# A nanobody against a Legionella YCII-related protein

## The starting interface

The starting design was a 119-residue nanobody (VHH) that lay with its CDR3 loop and one framework face against a YCII-related domain-containing protein from Legionella.

Target sequence: MYEEFPFENYYAFLCSDNNDSIAKRKIAREAHVARLNHLKKEGRLLLAGPLLNPEHLDIPTGGLIIAQFNTLVEAKQWLHEEPYLKTNAYKKVDIHAFKNVFINSST

Starting nanobody: QWQLVESGGGLVQAGGSLRLSCTASGFTFSDYALGWYRQTAGNEREWVAQIEISGSTNYADSVKGRFTISRDNAKNTVYLQMNSLKPEDTAVYYCATTEVVNGYATLYWGQGTPVTVSS

Predicted structure:
Amino acid sequence: MYEEFPFENYYAFLCSDNNDSIAKRKIAREAHVARLNHLKKEGRLLLAGPLLNPEHLDIPTGGLIIAQFNTLVEAKQWLHEEPYLKTNAYKKVDIHAFKNVFINSST
Amino acid sequence: QWQLVESGGGLVQAGGSLRLSCTASGFTFSDYALGWYRQTAGNEREWVAQIEISGSTNYADSVKGRFTISRDNAKNTVYLQMNSLKPEDTAVYYCATTEVVNGYATLYWGQGTPVTVSS
Repeated sequence: MYEEFPFENYYAFLCSDNNDSIAKRKIAREAHVARLNHLKKEGRLLLAGPLLNPEHLDIPTGGLIIAQFNTLVEAKQWLHEEPYLKTNAYKKVDIHAFKNVFINSST
Repeated sequence: QWQLVESGGGLVQAGGSLRLSCTASGFTFSDYALGWYRQTAGNEREWVAQIEISGSTNYADSVKGRFTISRDNAKNTVYLQMNSLKPEDTAVYYCATTEVVNGYATLYWGQGTPVTVSS
């Protein structure tokens, strides 16, 4: 157990797509983006975007989302409602606690 | 130990009807959205219908107007009423809900119930 630092309770969600996920993503895209925009407006979204096939950059293979939640329970509750899981676009989402150690400053 | 058990599948002629049931245990059923999915040989499971905690429903375009999802929270059961069945509705039908355990999330699946629609 480590001592408390300023509250930077980041969680990383490493999302893996099912095969033929493009159609499944299309069904739920609006709802998925709305959830990310909500986190962004609250200042809680560090980054989000699709992971891509490095040899075919137009083909998604998953997603990476890094955002703040007060507890793991709250992060799990947020993930429980993920539209891309509900439409089977994601086959799995791994949750990691994330510590932001190196970041480029913006001016 | 969550369980989802589908039933009600079988053989039916085109134009006929079937009602599928999915009975849940091991979790607080009323706190979860549930969905129906179907799988044909060689393909990934395809989403068919969803019922939210609120009772709101959504359907894949291929089944709108023919299929109805409903739930009975007192019986821990979700239903799929399938009318005007077509041969292309032949599949194994699964119910599922989102499970978040041990630092990952995935759909938790039942074992499936086969449906065959003959011409």

Numbering is sequential along each chain and follows no antibody scheme. All structures were predicted, and each effect came from comparing modelled interfaces, not from measurement.

In CDR3, the backbones of G103 and A105 hydrogen-bonded to those of target strand residues I95 and V93. Binder T98, V100 and A105 rested on a helical surface formed by target K76, L79 and H80. Nearby, binder Y37, Q50 and E52 surrounded target K86, while binder R45, L107 and W109 met target N88.

Each variant was made from the incumbent, the best design up to that point.

## CDR3 along the target strand

D31V with Y104W gave a predicted loss. Binder D31, in CDR1, had made no consistent contact, whereas Y104 had lain against target K92 and D94. The model could not place the variant reliably. The larger indole may have fitted that charged surface poorly, but the two mutations were not separated.

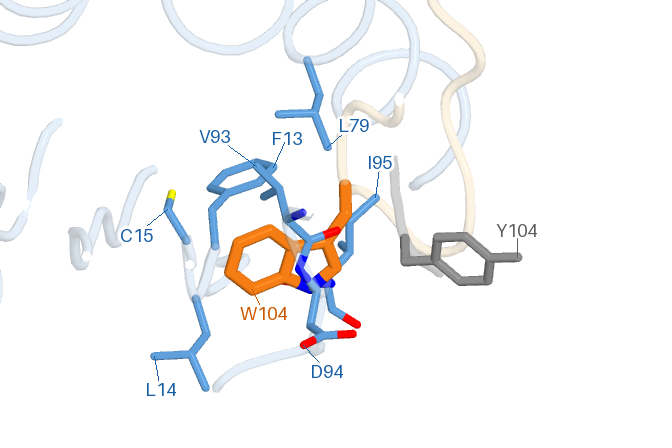
Y104W is overlaid on the earlier pose, with the old side chain gray, the new one orange, and target residues including V93, D94 and I95 blue. Each close-up shows one of several predicted models, with close polar atoms joined by dashes; the text counts only contacts that most of the models share.

A105G was predicted to be deleterious. The alanine methyl had touched target L79, and without it no dependable pose emerged. Glycine can still form backbone hydrogen bonds, so lost packing or added flexibility was the likelier cause.

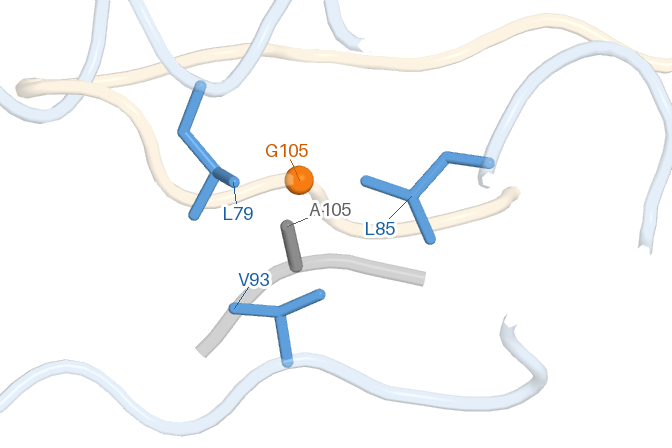
A105G is overlaid on the earlier pose beside target L79, L85 and V93.

A105S with T106P was less likely to bind, by the model. Serine put a hydroxyl where alanine had met target L79. Proline removed the hydroxyl that had bonded to the backbone of target K91, and it also restricts backbone geometry. Either change could explain why the placement became uncertain.

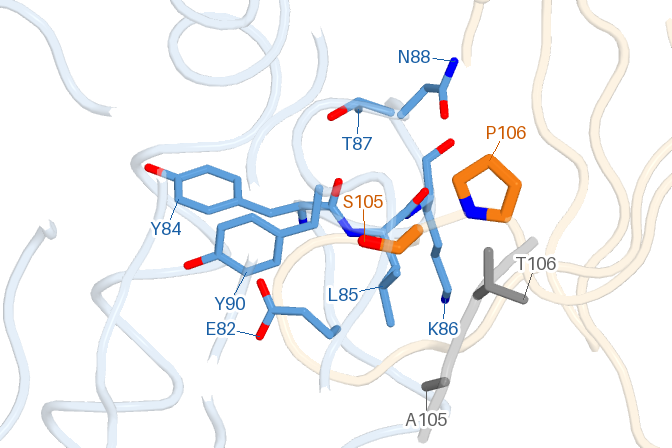
A105S and T106P are overlaid on the earlier pose near target L85, N88 and Y90.

G103L produced a predicted gain and became the incumbent. Leucine kept the backbone hydrogen bond to target I95 and reached target L72, while binder N102 gained a backbone hydrogen bond to target K76. The side chain probably helped by covering a hydrophobic patch that glycine had left bare.

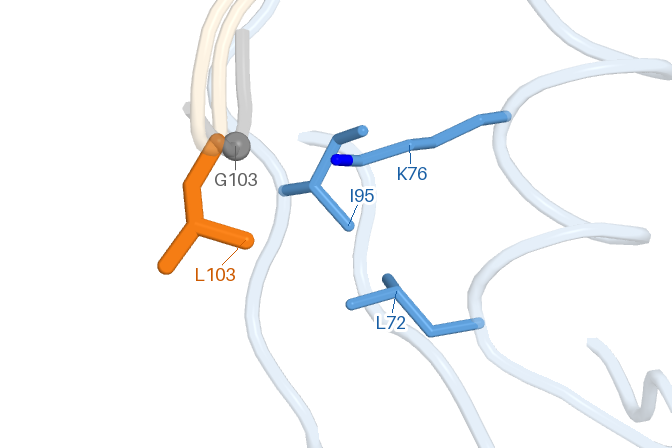
G103L is shown with target L72, K76 and I95.

## The helical face and target K86

V100I with A105G caused a large predicted loss. Valine had fitted against target K76 and H80, and alanine against target L79, but the variant had no trustworthy pose. Because A105G had already been unfavorable alone, isoleucine's share remained unknown.

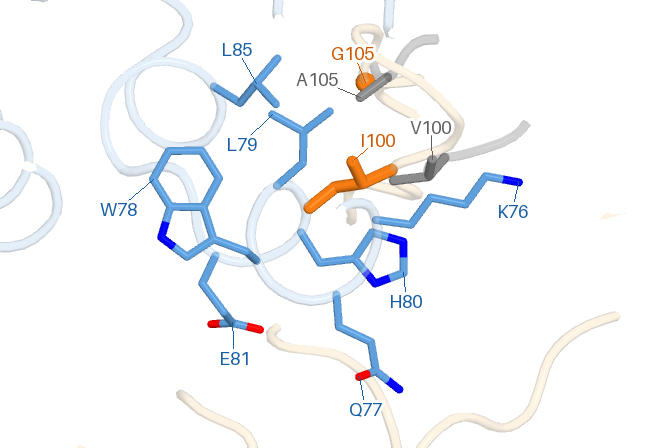
V100I and A105G are overlaid on the earlier pose near target K76, L79 and H80.

T98Y with A105E was predicted to be strongly deleterious. Two small residues, previously against target H80 and L79 respectively, became larger, and the model found no convincing arrangement. Crowding by tyrosine or a carboxylate beside leucine could each have been responsible.

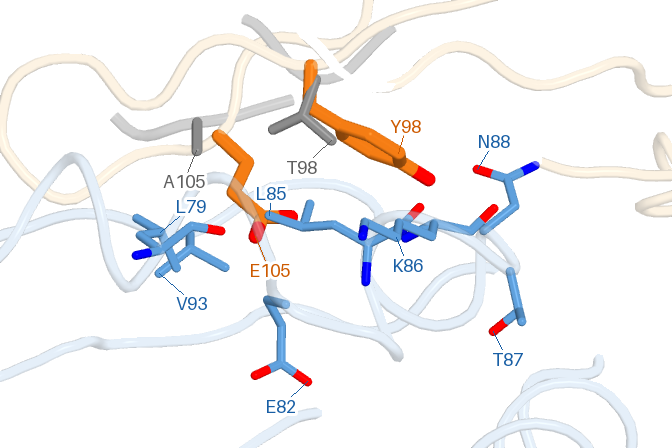
T98Y and A105E are overlaid on the earlier pose near target L79, L85 and V93.

A33Q, in CDR1, was predicted to be neutral and was not kept. Alanine had only grazed target K86, whereas glutamine packed against it. That lysine already had several partners, so another may have added little.

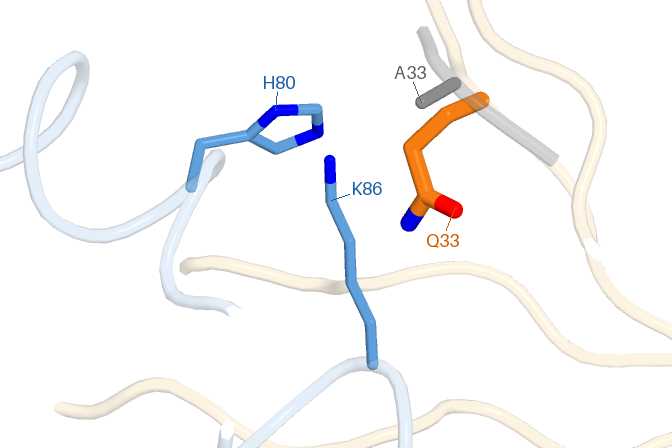
A33Q is shown with target H80 and K86.

Q50F with the reversion L103G gave a predicted loss. In CDR2, phenylalanine lay against target K86 as glutamine had. Glycine kept its bond to target I95, but the contact with target L72 vanished, as did the bond from binder N102 to target K76. Undoing G103L plausibly explained the result, leaving the effect of Q50F unresolved.

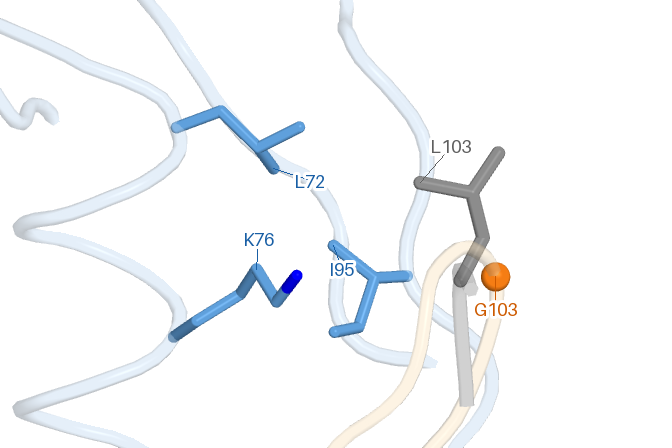
L103G is shown with target L72, K76 and I95.

V100T made the nanobody far less likely to bind, by the model. Threonine nearly matches valine in shape but replaces a methyl with a hydroxyl, and the variant could not be positioned with confidence. This suggested that the site against target K76 and H80 needed a nonpolar group, since burying a hydroxyl without a partner is costly.

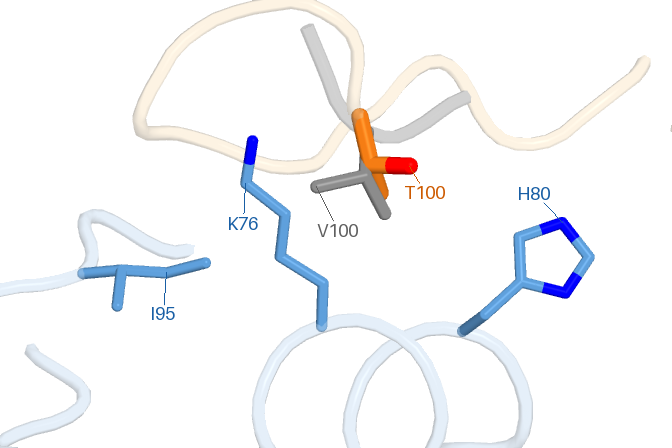
V100T is shown with target K76, H80 and I95.

## The end of CDR3, the strand and target N88

A105W brought a large predicted loss. An indole replaced the methyl beside target L79, and no reliable pose remained. With the backbone held against target V93, there was probably too little room for it.

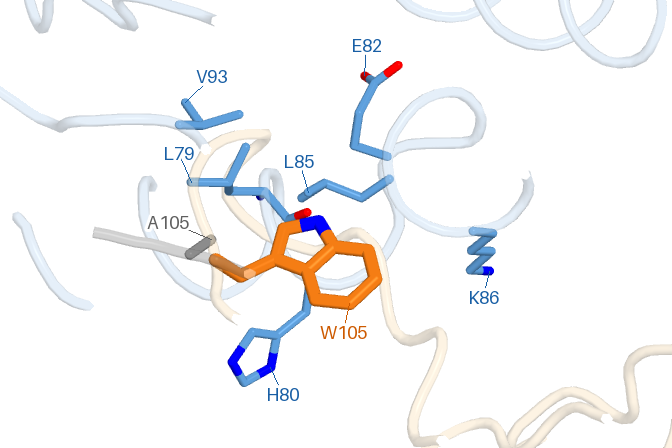
A105W is overlaid on the earlier pose near target L79, L85 and V93.

L107H was predicted to be strongly deleterious. Leucine had rested on target loop residue N88, while the histidine variant's position was uncertain. A flat, polar ring may have been a poor substitute for aliphatic packing, even beside a polar residue.

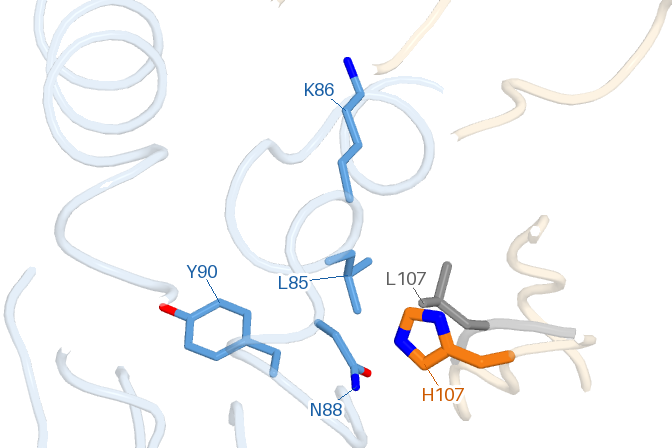
L107H is shown with target L85, K86, N88 and Y90.

Y104R with T106S yielded a predicted gain, and both were carried forward. In the incumbent, Y104 had only brushed target V93 and D94. Arginine formed a salt bridge with D94 and lay along target K92, despite their like charges. Serine gave up threonine's hydrogen bond to target K91, making only light contact there and with target L85. The bond from binder N102 to target K76 also disappeared. The salt bridge may have outweighed these costs, although neither mutation was tested alone.

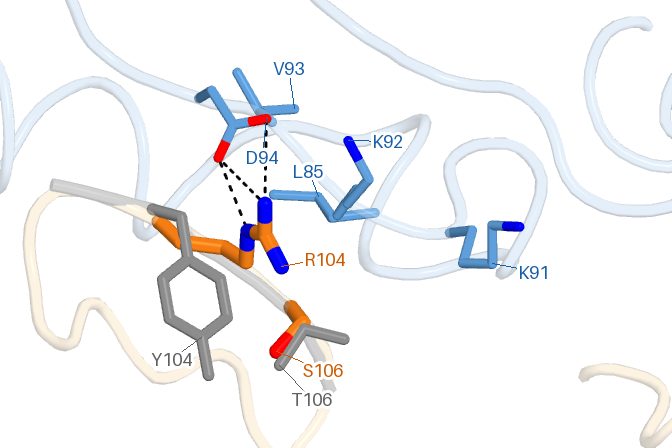
Y104R and T106S are shown with target L85, K91, K92 and D94.

A105S alone was less likely to bind, by the model. The nanobody adopted a different pose. In place of alanine's contacts with target L79 and V93, serine hydrogen-bonded to target L85, N88 and K91. These new bonds apparently did not compensate for leaving the original arrangement.

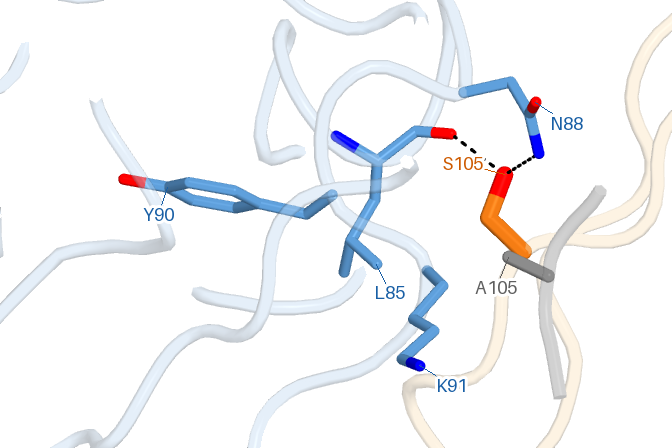
A105S is shown near target L85, N88 and K91, with the old binder overlaid on the new pose.

S106K led to a large predicted loss. Serine had just skimmed target L85 and K91, and the lysine variant lacked a credible pose. A long cationic side chain may have been crowded there, or repelled by target K91 and K92.

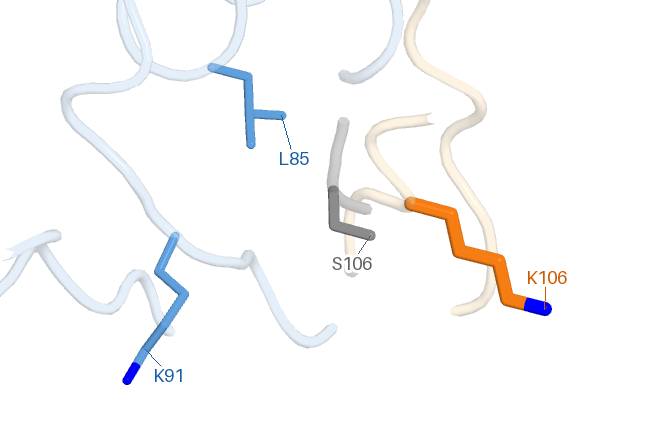
S106K is overlaid on the earlier pose beside target L85 and K91.

## Around target H80 and L79

Y32N, in CDR1, was predicted to be beneficial and entered the incumbent. Tyrosine had leaned on target H80, whereas asparagine hydrogen-bonded to it. A compact amide seemed to suit this side of the imidazole better than an aromatic ring.

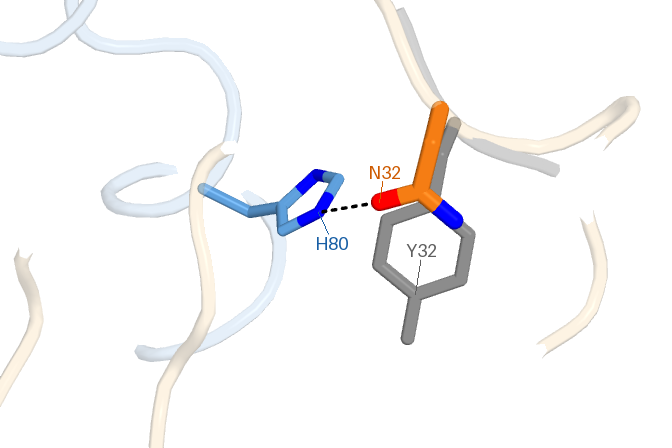
Y32N is shown with target H80.

A105S, repeated on this incumbent, gave a large predicted loss. Alanine had still contacted target L79 and V93, and this time the model settled on no reliable pose. Even a small hydroxyl appeared to disturb this hydrophobic site.

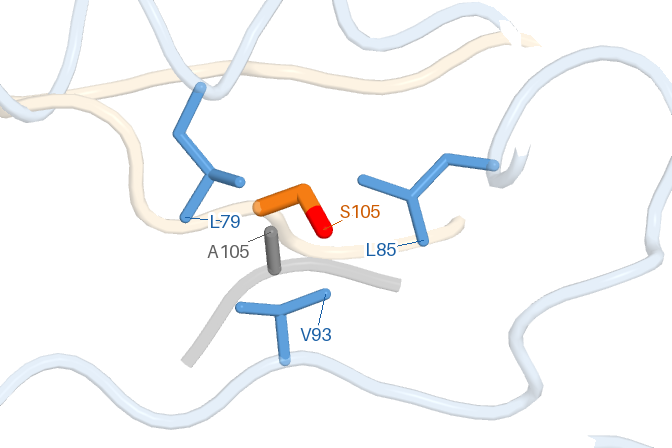
A105S is overlaid on the earlier pose beside target L79, L85 and V93.

## What the target wants from a binder

The best design carried Y32N, G103L, Y104R and T106S. Its interface was confidently modelled and represented a large predicted gain over the start.

Final nanobody: QWQLVESGGGLVQAGGSLRLSCTASGFTFSDNALGWYRQTAGNEREWVAQIEISGSTNYADSVKGRFTISRDNAKNTVYLQMNSLKPEDTAVYYCATTEVVNLRASLYWGQGTPVTVSS

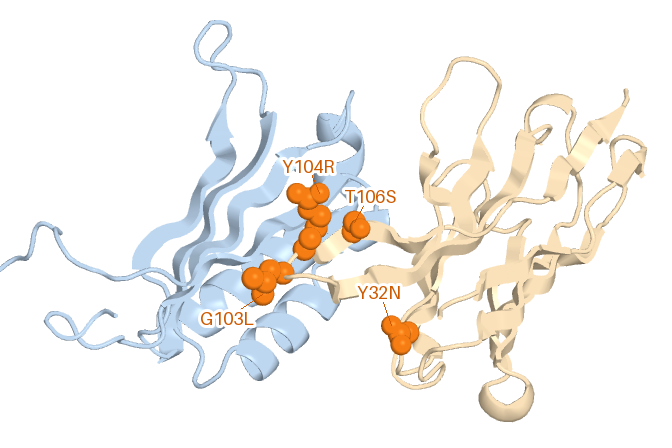
The final complex is shown with the target pale blue, the binder pale orange, and side chains differing from the start as orange spheres.

The predictions favor a CDR3 whose backbone pairs with target V93 and I95 while its nonpolar side chains cover the adjoining surface. Binder L103 meets target L72, V100 meets K76 and H80, A105 meets L79, and L107 meets N88. Alanine appears especially important at 105, where every variant carrying something smaller, larger or more polar fared worse.

Around this core, the predictions favor matched polar groups: asparagine at 32 for target H80, and arginine at 104 for target D94, the latter supported only together with serine at 106. The framework contacts with target K86 and N88 persisted but were never tested by mutation.

The model argues against glycine at 103, polar replacements at 100 or 107, lysine at 106, and departures from alanine at 105.